A tyrosine on one of the target's helices is the landmark of this site, its ring met by several binder side chains at once. The target is an ASCH domain-containing protein from Hyphomicrobiales, possibly just one domain of it, and the binder is a helical miniprotein of 74 residues.

Target: MPDECDAIISIRPNFADAILNGTKTIELRRRIPQIANGSRLWIYATRPTAAVVGVVTITDVDRAHPSEIWQRHKYEVGLDHASFKEYFHGAQEAVAISLEAAERVEPISMSKLRKIRDRFHPPQVLVRLTDSEARALQKLAKR

Starting binder: NLLDENEALLLEGVLTPELDRILDVLIFRYKDRAAASGSERLQRDFQEVVRLYKRFAEEGDKEAFRRMIRILRQ

Structure prediction before any mutation:
Amino acid sequence: MPDECDAIISIRPNFADAILNGTKTIELRRRIPQIANGSRLWIYATRPTAAVVGVVTITDVDRAHPSEIWQRHKYEVGLDHASFKEYFHGAQEAVAISLEAAERVEPISMSKLRKIRDRFHPPQVLVRLTDSEARALQKLAKR
Amino acid sequence: NLLDENEALLLEGVLTPELDRILDVLIFRYKDRAAASGSERLQRDFQEVVRLYKRFAEEGDKEAFRRMIRILRQ
Repeated sequence: MPDECDAIISIRPNFADAILNGTKTIELRRRIPQIANGSRLWIYATRPTAAVVGVVTITDVDRAHPSEIWQRHKYEVGLDHASFKEYFHGAQEAVAISLEAAERVEPISMSKLRKIRDRFHPPQVLVRLTDSEARALQKLAKR
Repeated sequence: NLLDENEALLLEGVLTPELDRILDVLIFRYKDRAAASGSERLQRDFQEVVRLYKRFAEEGDKEAFRRMIRILRQ
């Protein structure tokens, strides 16, 4: 079993807000690196926000054909059926990441993130943090 | 409204395709209302609606169904 970790994930601002207000509890991807249940995801809201705005905990990772993912999670994914079908057009697998314990943080800018990891760039999908990086990020979030 | 117009289906509490289509409309409308409102209560209630729907759909839990309908009526 892989160990729990912290990671940063990039999410568009409107979907990030839906996660943080609890109306979206599933994050969708075509594929993700292996990540353990209990891992924490720091949400980097993309342009124009361009900052980490919150953190969530992974409770489950559901991998199935897109049609099965829609049927199981349609009320939680935060997009309509047409948009879902377009995103997964031609895909044989979809990944649904169940999220809980959403917590807003004071926005943590890219300049502050670069003090934690030199040359940090927003991840295209997901980037794992070392334990020391995660502790530093958590310290910033409390301020 | 949909709740009044479909009272017999709601009282029976059996997840048929017809009831599921009605629930789809109600649950998505409630989601949009909760998301737009900024109300923490509505957002918590929406989370509860989804939990109750899953217990009903997956386990046939009629008490979960009744609680869900009470929230949706608010």

All structures and binding changes here come from computation, and none has been measured.

That tyrosine is the target's Y75, flanked by K74 and E76. The binder reaches this stretch with helices 2 and 3, which also cover the target's N21, G22 and T23. Every replacement is in the binder, and each mutant is made from and compared with the working design, the best sequence so far.

We begin with Y53→F + K54→H in helix 3, where Y53 rests against the target's Y75 and K54 forms a salt bridge with its E76. This mutant is predicted to bind less avidly than the starting design. It has no reliably modelled position on the target. Histidine is shorter than lysine and mostly uncharged, so a lost salt bridge is plausible, but the missing tyrosine hydroxyl could also matter.

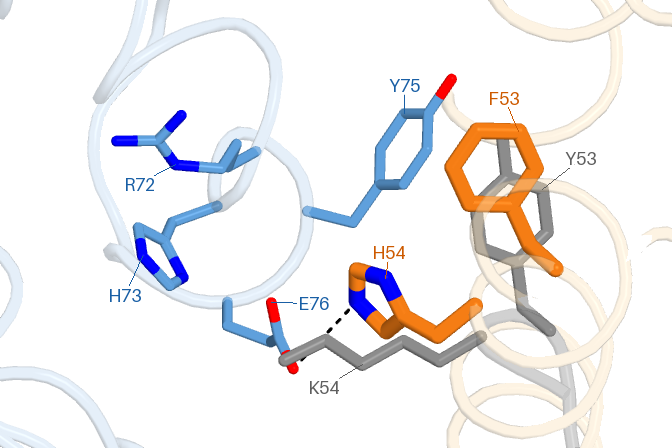
Y53→F + K54→H near the target's Y75 and E76, with old side chains gray, new ones orange and target residues blue. The close-ups each come from a single predicted structure, whose polar contacts are dashed; the text follows the consensus of the predictions, so the two can differ.

F46→H changes a helix 3 ring that lies against the target's T23. It is predicted to impair binding severely, and the binder's placement becomes uncertain. Histidine is also aromatic, but smaller and more polar, which suggests that a ring alone is not enough here.

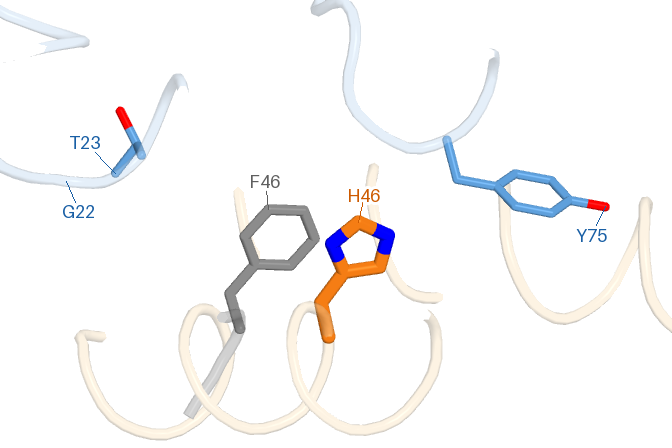
F46→H beside the target's G22, T23 and Y75.

In helix 2, L23→N + A35→P replaces a leucine that grazes the target's Y75 and an alanine that contacts its T23. The predicted binding verdict is much worse, with no dependable bound arrangement. Proline lacks the backbone NH that a helix needs, and asparagine is a polar, poor helix former, so either could unsettle the structure.

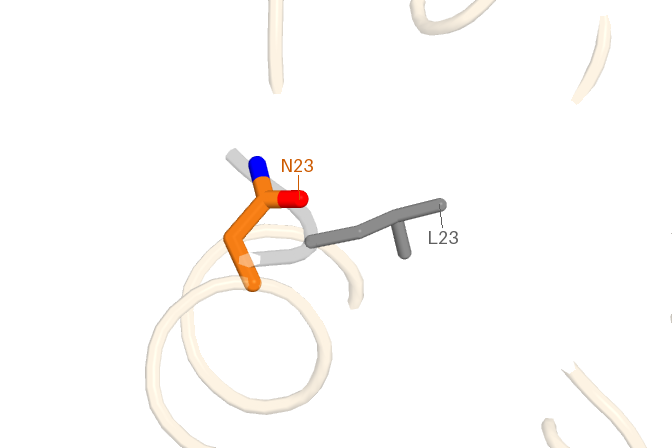
L23→N overlaid on the working design's pose, with no target residue close enough to draw.

I27→L + A35→G + F46→I alters the helix 2 isoleucine against the target's Y75 and both residues against its T23. The mutant is expected to bind far less avidly, and its contacts cannot be trusted. Glycine and isoleucine both offer T23 less bulk, and glycine loosens helices, though no individual replacement can be blamed.

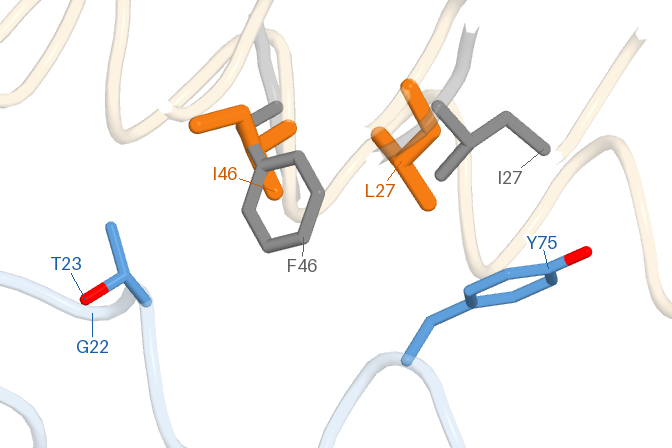
I27→L and F46→I overlaid on the working design's pose, near the target's G22, T23 and Y75.

E7→A + F65→Q involves helices 1 and 4, at positions without lasting target contact. The pair is expected to impair binding, and no clear docking emerges. Direct contacts do not explain this, although trading a large hydrophobic ring for an amide might disturb the binder's own packing.

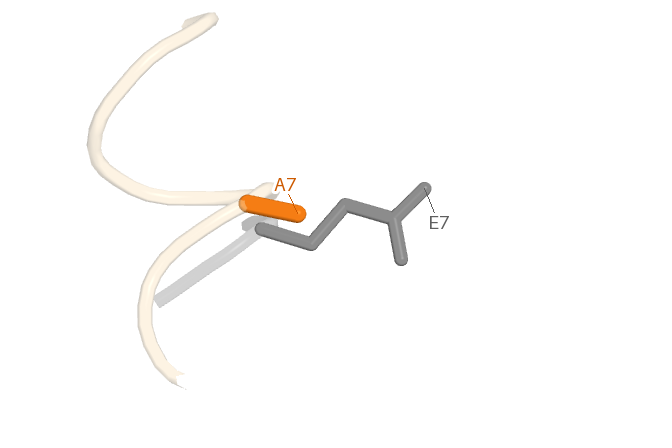
E7→A overlaid on the working design's pose, with no target residue nearby.

F46→Y adds a hydroxyl to the ring that meets the target's T23. The computed verdict is a large loss of binding, with no credible placement. Since tyrosine is larger than phenylalanine and histidine smaller, their shared polarity is suspect: this position may have nowhere to satisfy a polar group.

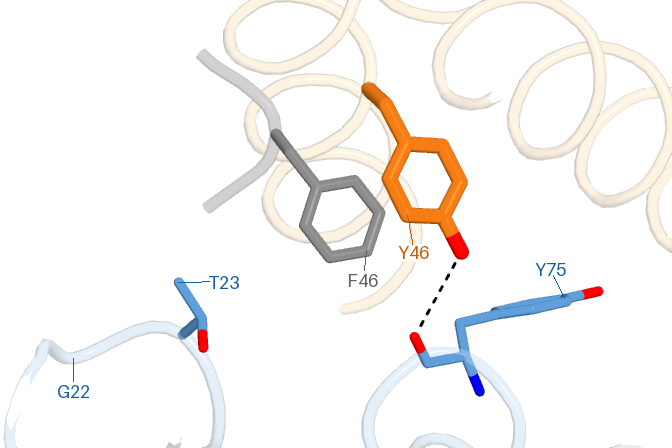
F46→Y with the target's G22, T23 and Y75.

F46→W + K54→M changes the same T23 contact together with the lysine paired with the target's E76. This mutant is predicted to bind much less avidly, and how it would sit is unresolved. Tryptophan may be too bulky and methionine cannot form a salt bridge, but the two effects cannot be separated.

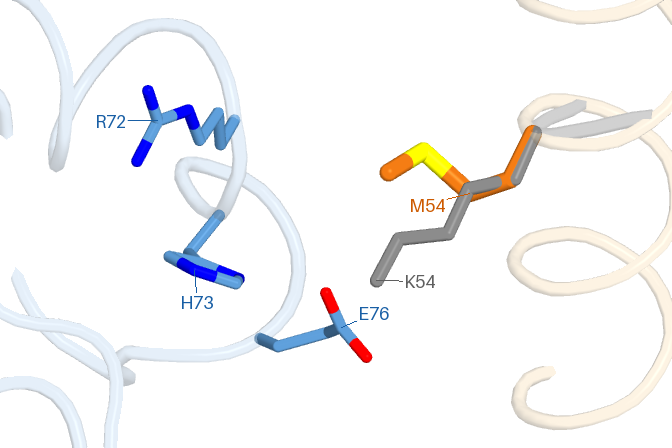
K54→M overlaid on the working design's pose, by the target's R72, H73 and E76.

In D20→E + Q47→R, the helix 2 aspartate only brushes the target's K74 and Y75, while the helix 3 glutamine lies against its G22. The pair is predicted to improve binding, and this mutant becomes the working design. E20 forms a salt bridge with the target's K74 and a hydrogen bond to its Q71. R47 keeps the G22 contact and hydrogen-bonds to the target backbone at N21, and the binder's F28 now also meets K74. Longer side chains seem to reach polar partners that the shorter ones miss, though neither replacement can take sole credit.

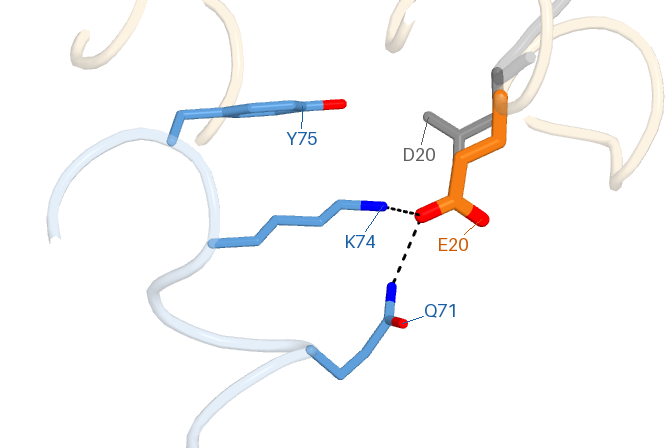
D20→E alongside the target's Q71, K74 and Y75.

I27→L + R47→S reshapes a contact with the target's Y75 and shortens the arginine that reaches its N21 and G22. Predicted binding worsens sharply, and the complex is poorly defined. Serine is probably too short for the arginine's contacts, but leucine may contribute to the loss.

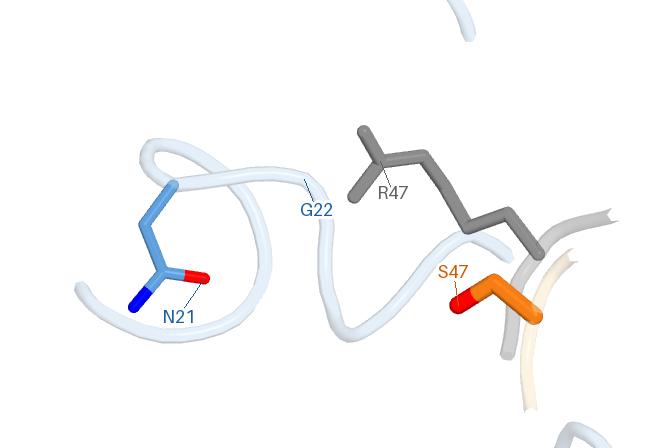
R47→S facing the target's N21 and G22.

K31→R replaces a helix 2 lysine that lightly touches the target's T23 and Y75. The mutant is expected to bind more avidly and is carried forward as the working design. R31 skims a wider surface, adding the target's K74, G78, L79 and D80. Its broad, positively charged tip may suit the loop near the acidic D80, but the contacts are faint and include no established salt bridge.

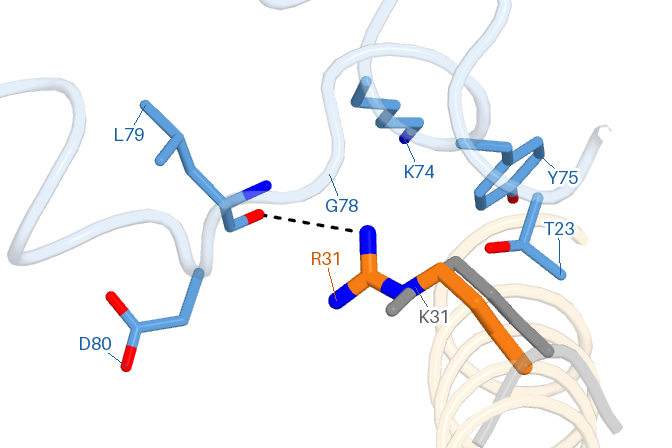
K31→R among the target's T23, K74, Y75, G78, L79 and D80.

F65→Q now appears alone, at a helix 4 position that makes no steady contact with the target. It is predicted to impair binding. Glutamine makes no such contact either, so the effect looks indirect, perhaps through the core that holds the binding helices together. It could also account for the earlier result with E7→A + F65→Q.

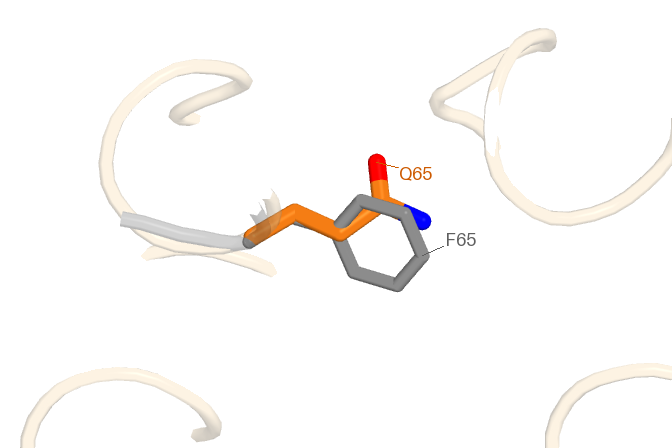
F65→Q, with no target residue in drawing range.

L2→V shortens a helix 1 residue that does not engage the target. The predicted verdict is steady binding, and the working design keeps leucine. Valine is equally uninvolved, and a conservative change so near the chain's end presumably disturbs little.

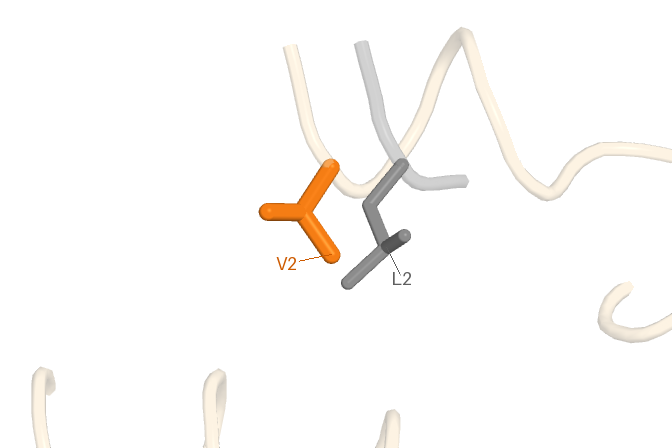
L2→V, with no target residue nearby.

I27→L + R31→W changes the isoleucine against the target's Y75 and the arginine skimming its G78 loop. This mutant is expected to bind less avidly. L27 still meets Y75 and W31 settles against the target's T23 and G78, but the binder's E20 loses its hydrogen bond to Q71. Firmer local contact need not help overall: the bulky ring may shift helix 2, and it removes a charge, although leucine's share is unknown.

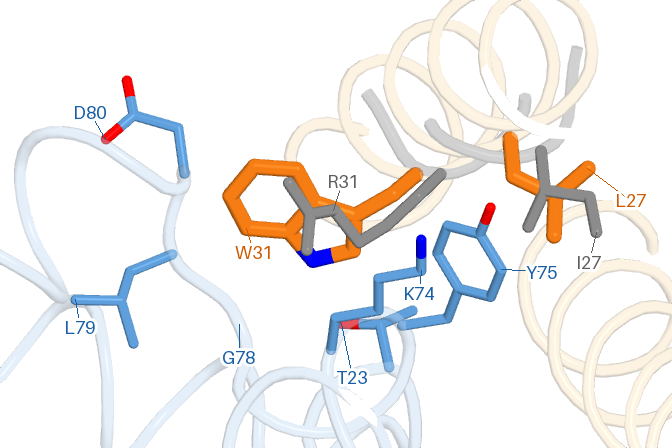
I27→L + R31→W with the target's T23, K74, Y75 and G78 to D80.

F28→S + R31→K + F46→L replaces the ring lying across the target's W70, K74 and Y75, the arginine by its loop, and the ring at its T23. The combination is predicted to impair binding greatly, and no trustworthy interface remains. Removing both rings plausibly costs much nonpolar contact, and the return to lysine undoes a predicted gain.

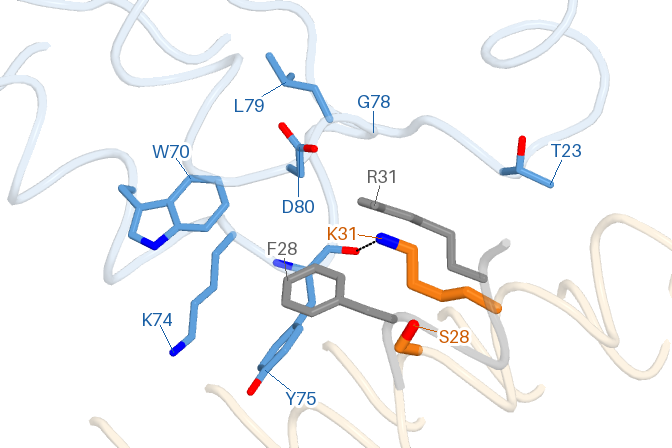
F28→S and R31→K near the target's T23, W70, K74, Y75 and G78 to D80.

L11→R + I22→V + S39→D falls in helix 1, helix 2 and a loop, all without persistent target contact. The computed verdict is improved binding, and this becomes the working design. The new residues stay clear of the target too, so contacts offer no explanation. An effect on the binder's fold or charge distribution is possible, but cannot be assigned to one replacement.

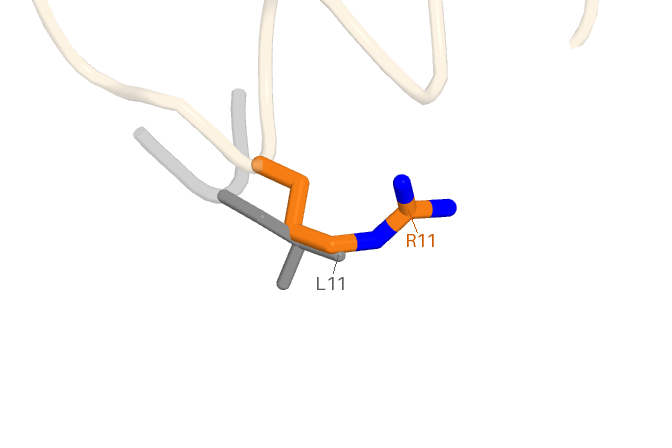
L11→R, with no target residue close enough to show.

L2→V is tried on this new background, where the leucine again has no regular target partner. The mutant is expected to bind about as well as the working design and is not kept. Valine gains no contact, consistent with a position that matters little.

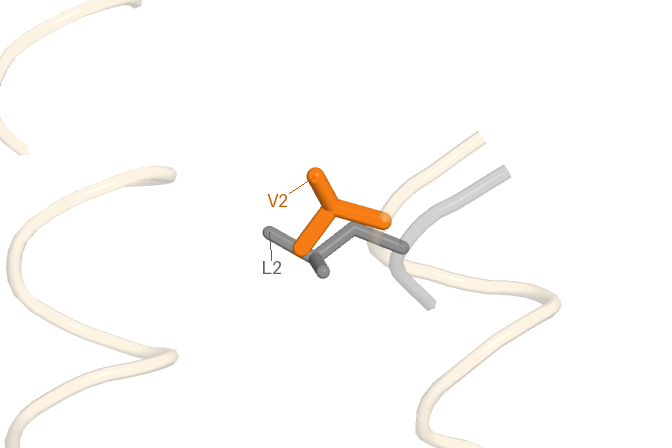
L2→V, drawn without target residues because none is close.

E7→A + K62→R + I71→L changes one helix 1 and two helix 4 residues, none in sustained contact with the target. It makes no appreciable difference to predicted binding, so the working design stands. No contacts appear at these positions. Tolerance of A7 here fits the idea that F65→Q drives the earlier paired loss.

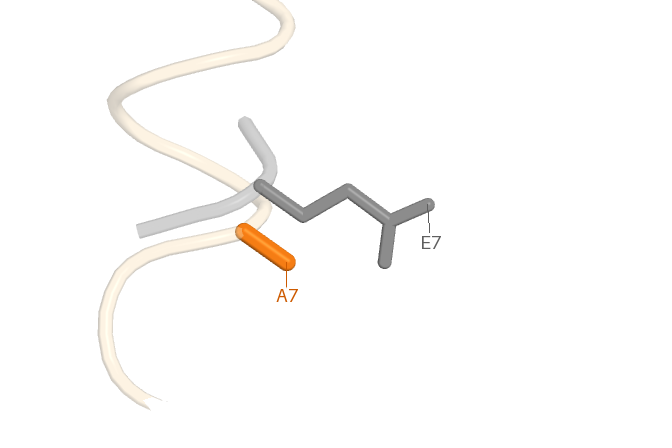
E7→A, with no target residue within drawing distance.

I27→W + F28→D + Q43→Y replaces two hydrophobic partners of the target's Y75 and the helix 3 glutamine against its N21. The predicted verdict is far worse binding, with no convincing bound position. Aspartate puts a charge where a ring lay, and the two new aromatic side chains may crowd the interface; any of these could be responsible.

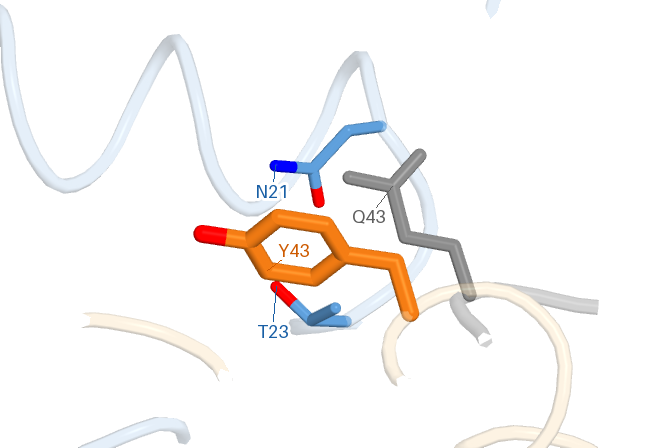
Q43→Y next to the target's N21 and T23.

The best design overall therefore carries L11→R + D20→E + I22→V + K31→R + S39→D + Q47→R. It is predicted to bind far better than the start, with a confidently modelled interface in which R31 now rests against the target's G78.

Final binder: NLLDENEALLREGVLTPELERVLDVLIFRYRDRAAASGDERLQRDFREVVRLYKRFAEEGDKEAFRRMIRILRQ

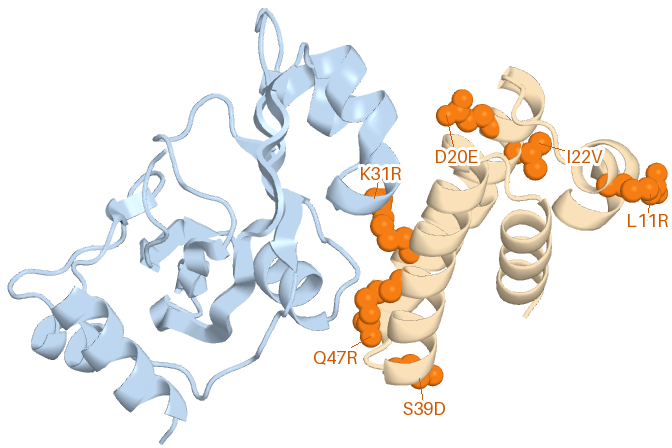
The whole final complex, with the target pale blue, the binder pale orange and side chains that differ from the start as orange spheres.

For this target, the predictions favor a nonpolar cover for Y75, supplied by the binder's I27, F28 and Y53, with F28 extending to the target's W70 and K74. At the target's T23 they favor the binder's small A35 and, most clearly, phenylalanine at 46, where histidine and tyrosine each bring a large predicted loss alone.

Around these contacts, the favored design matches charges and hydrogen-bond partners. The binder's acidic E20 and D24 pair with the target's K74 and hydrogen-bond to its Q71 and Y75, respectively. In helix 3, K54 and V50 meet the target's E76, while Q43 and the long R47 cover its N21 and G22. Arginine is preferred to lysine at binder position 31, beside the target's G78 loop.

The predictions argue against polar rings at binder position 46 and against glutamine in place of F65, even though it lies off the interface. With less certainty, since these replacements occur only in combinations, they also disfavor proline or glycine at 35, small polar residues at 28 or 47, tryptophan at 27 or 31, and losing the positive charge at 54.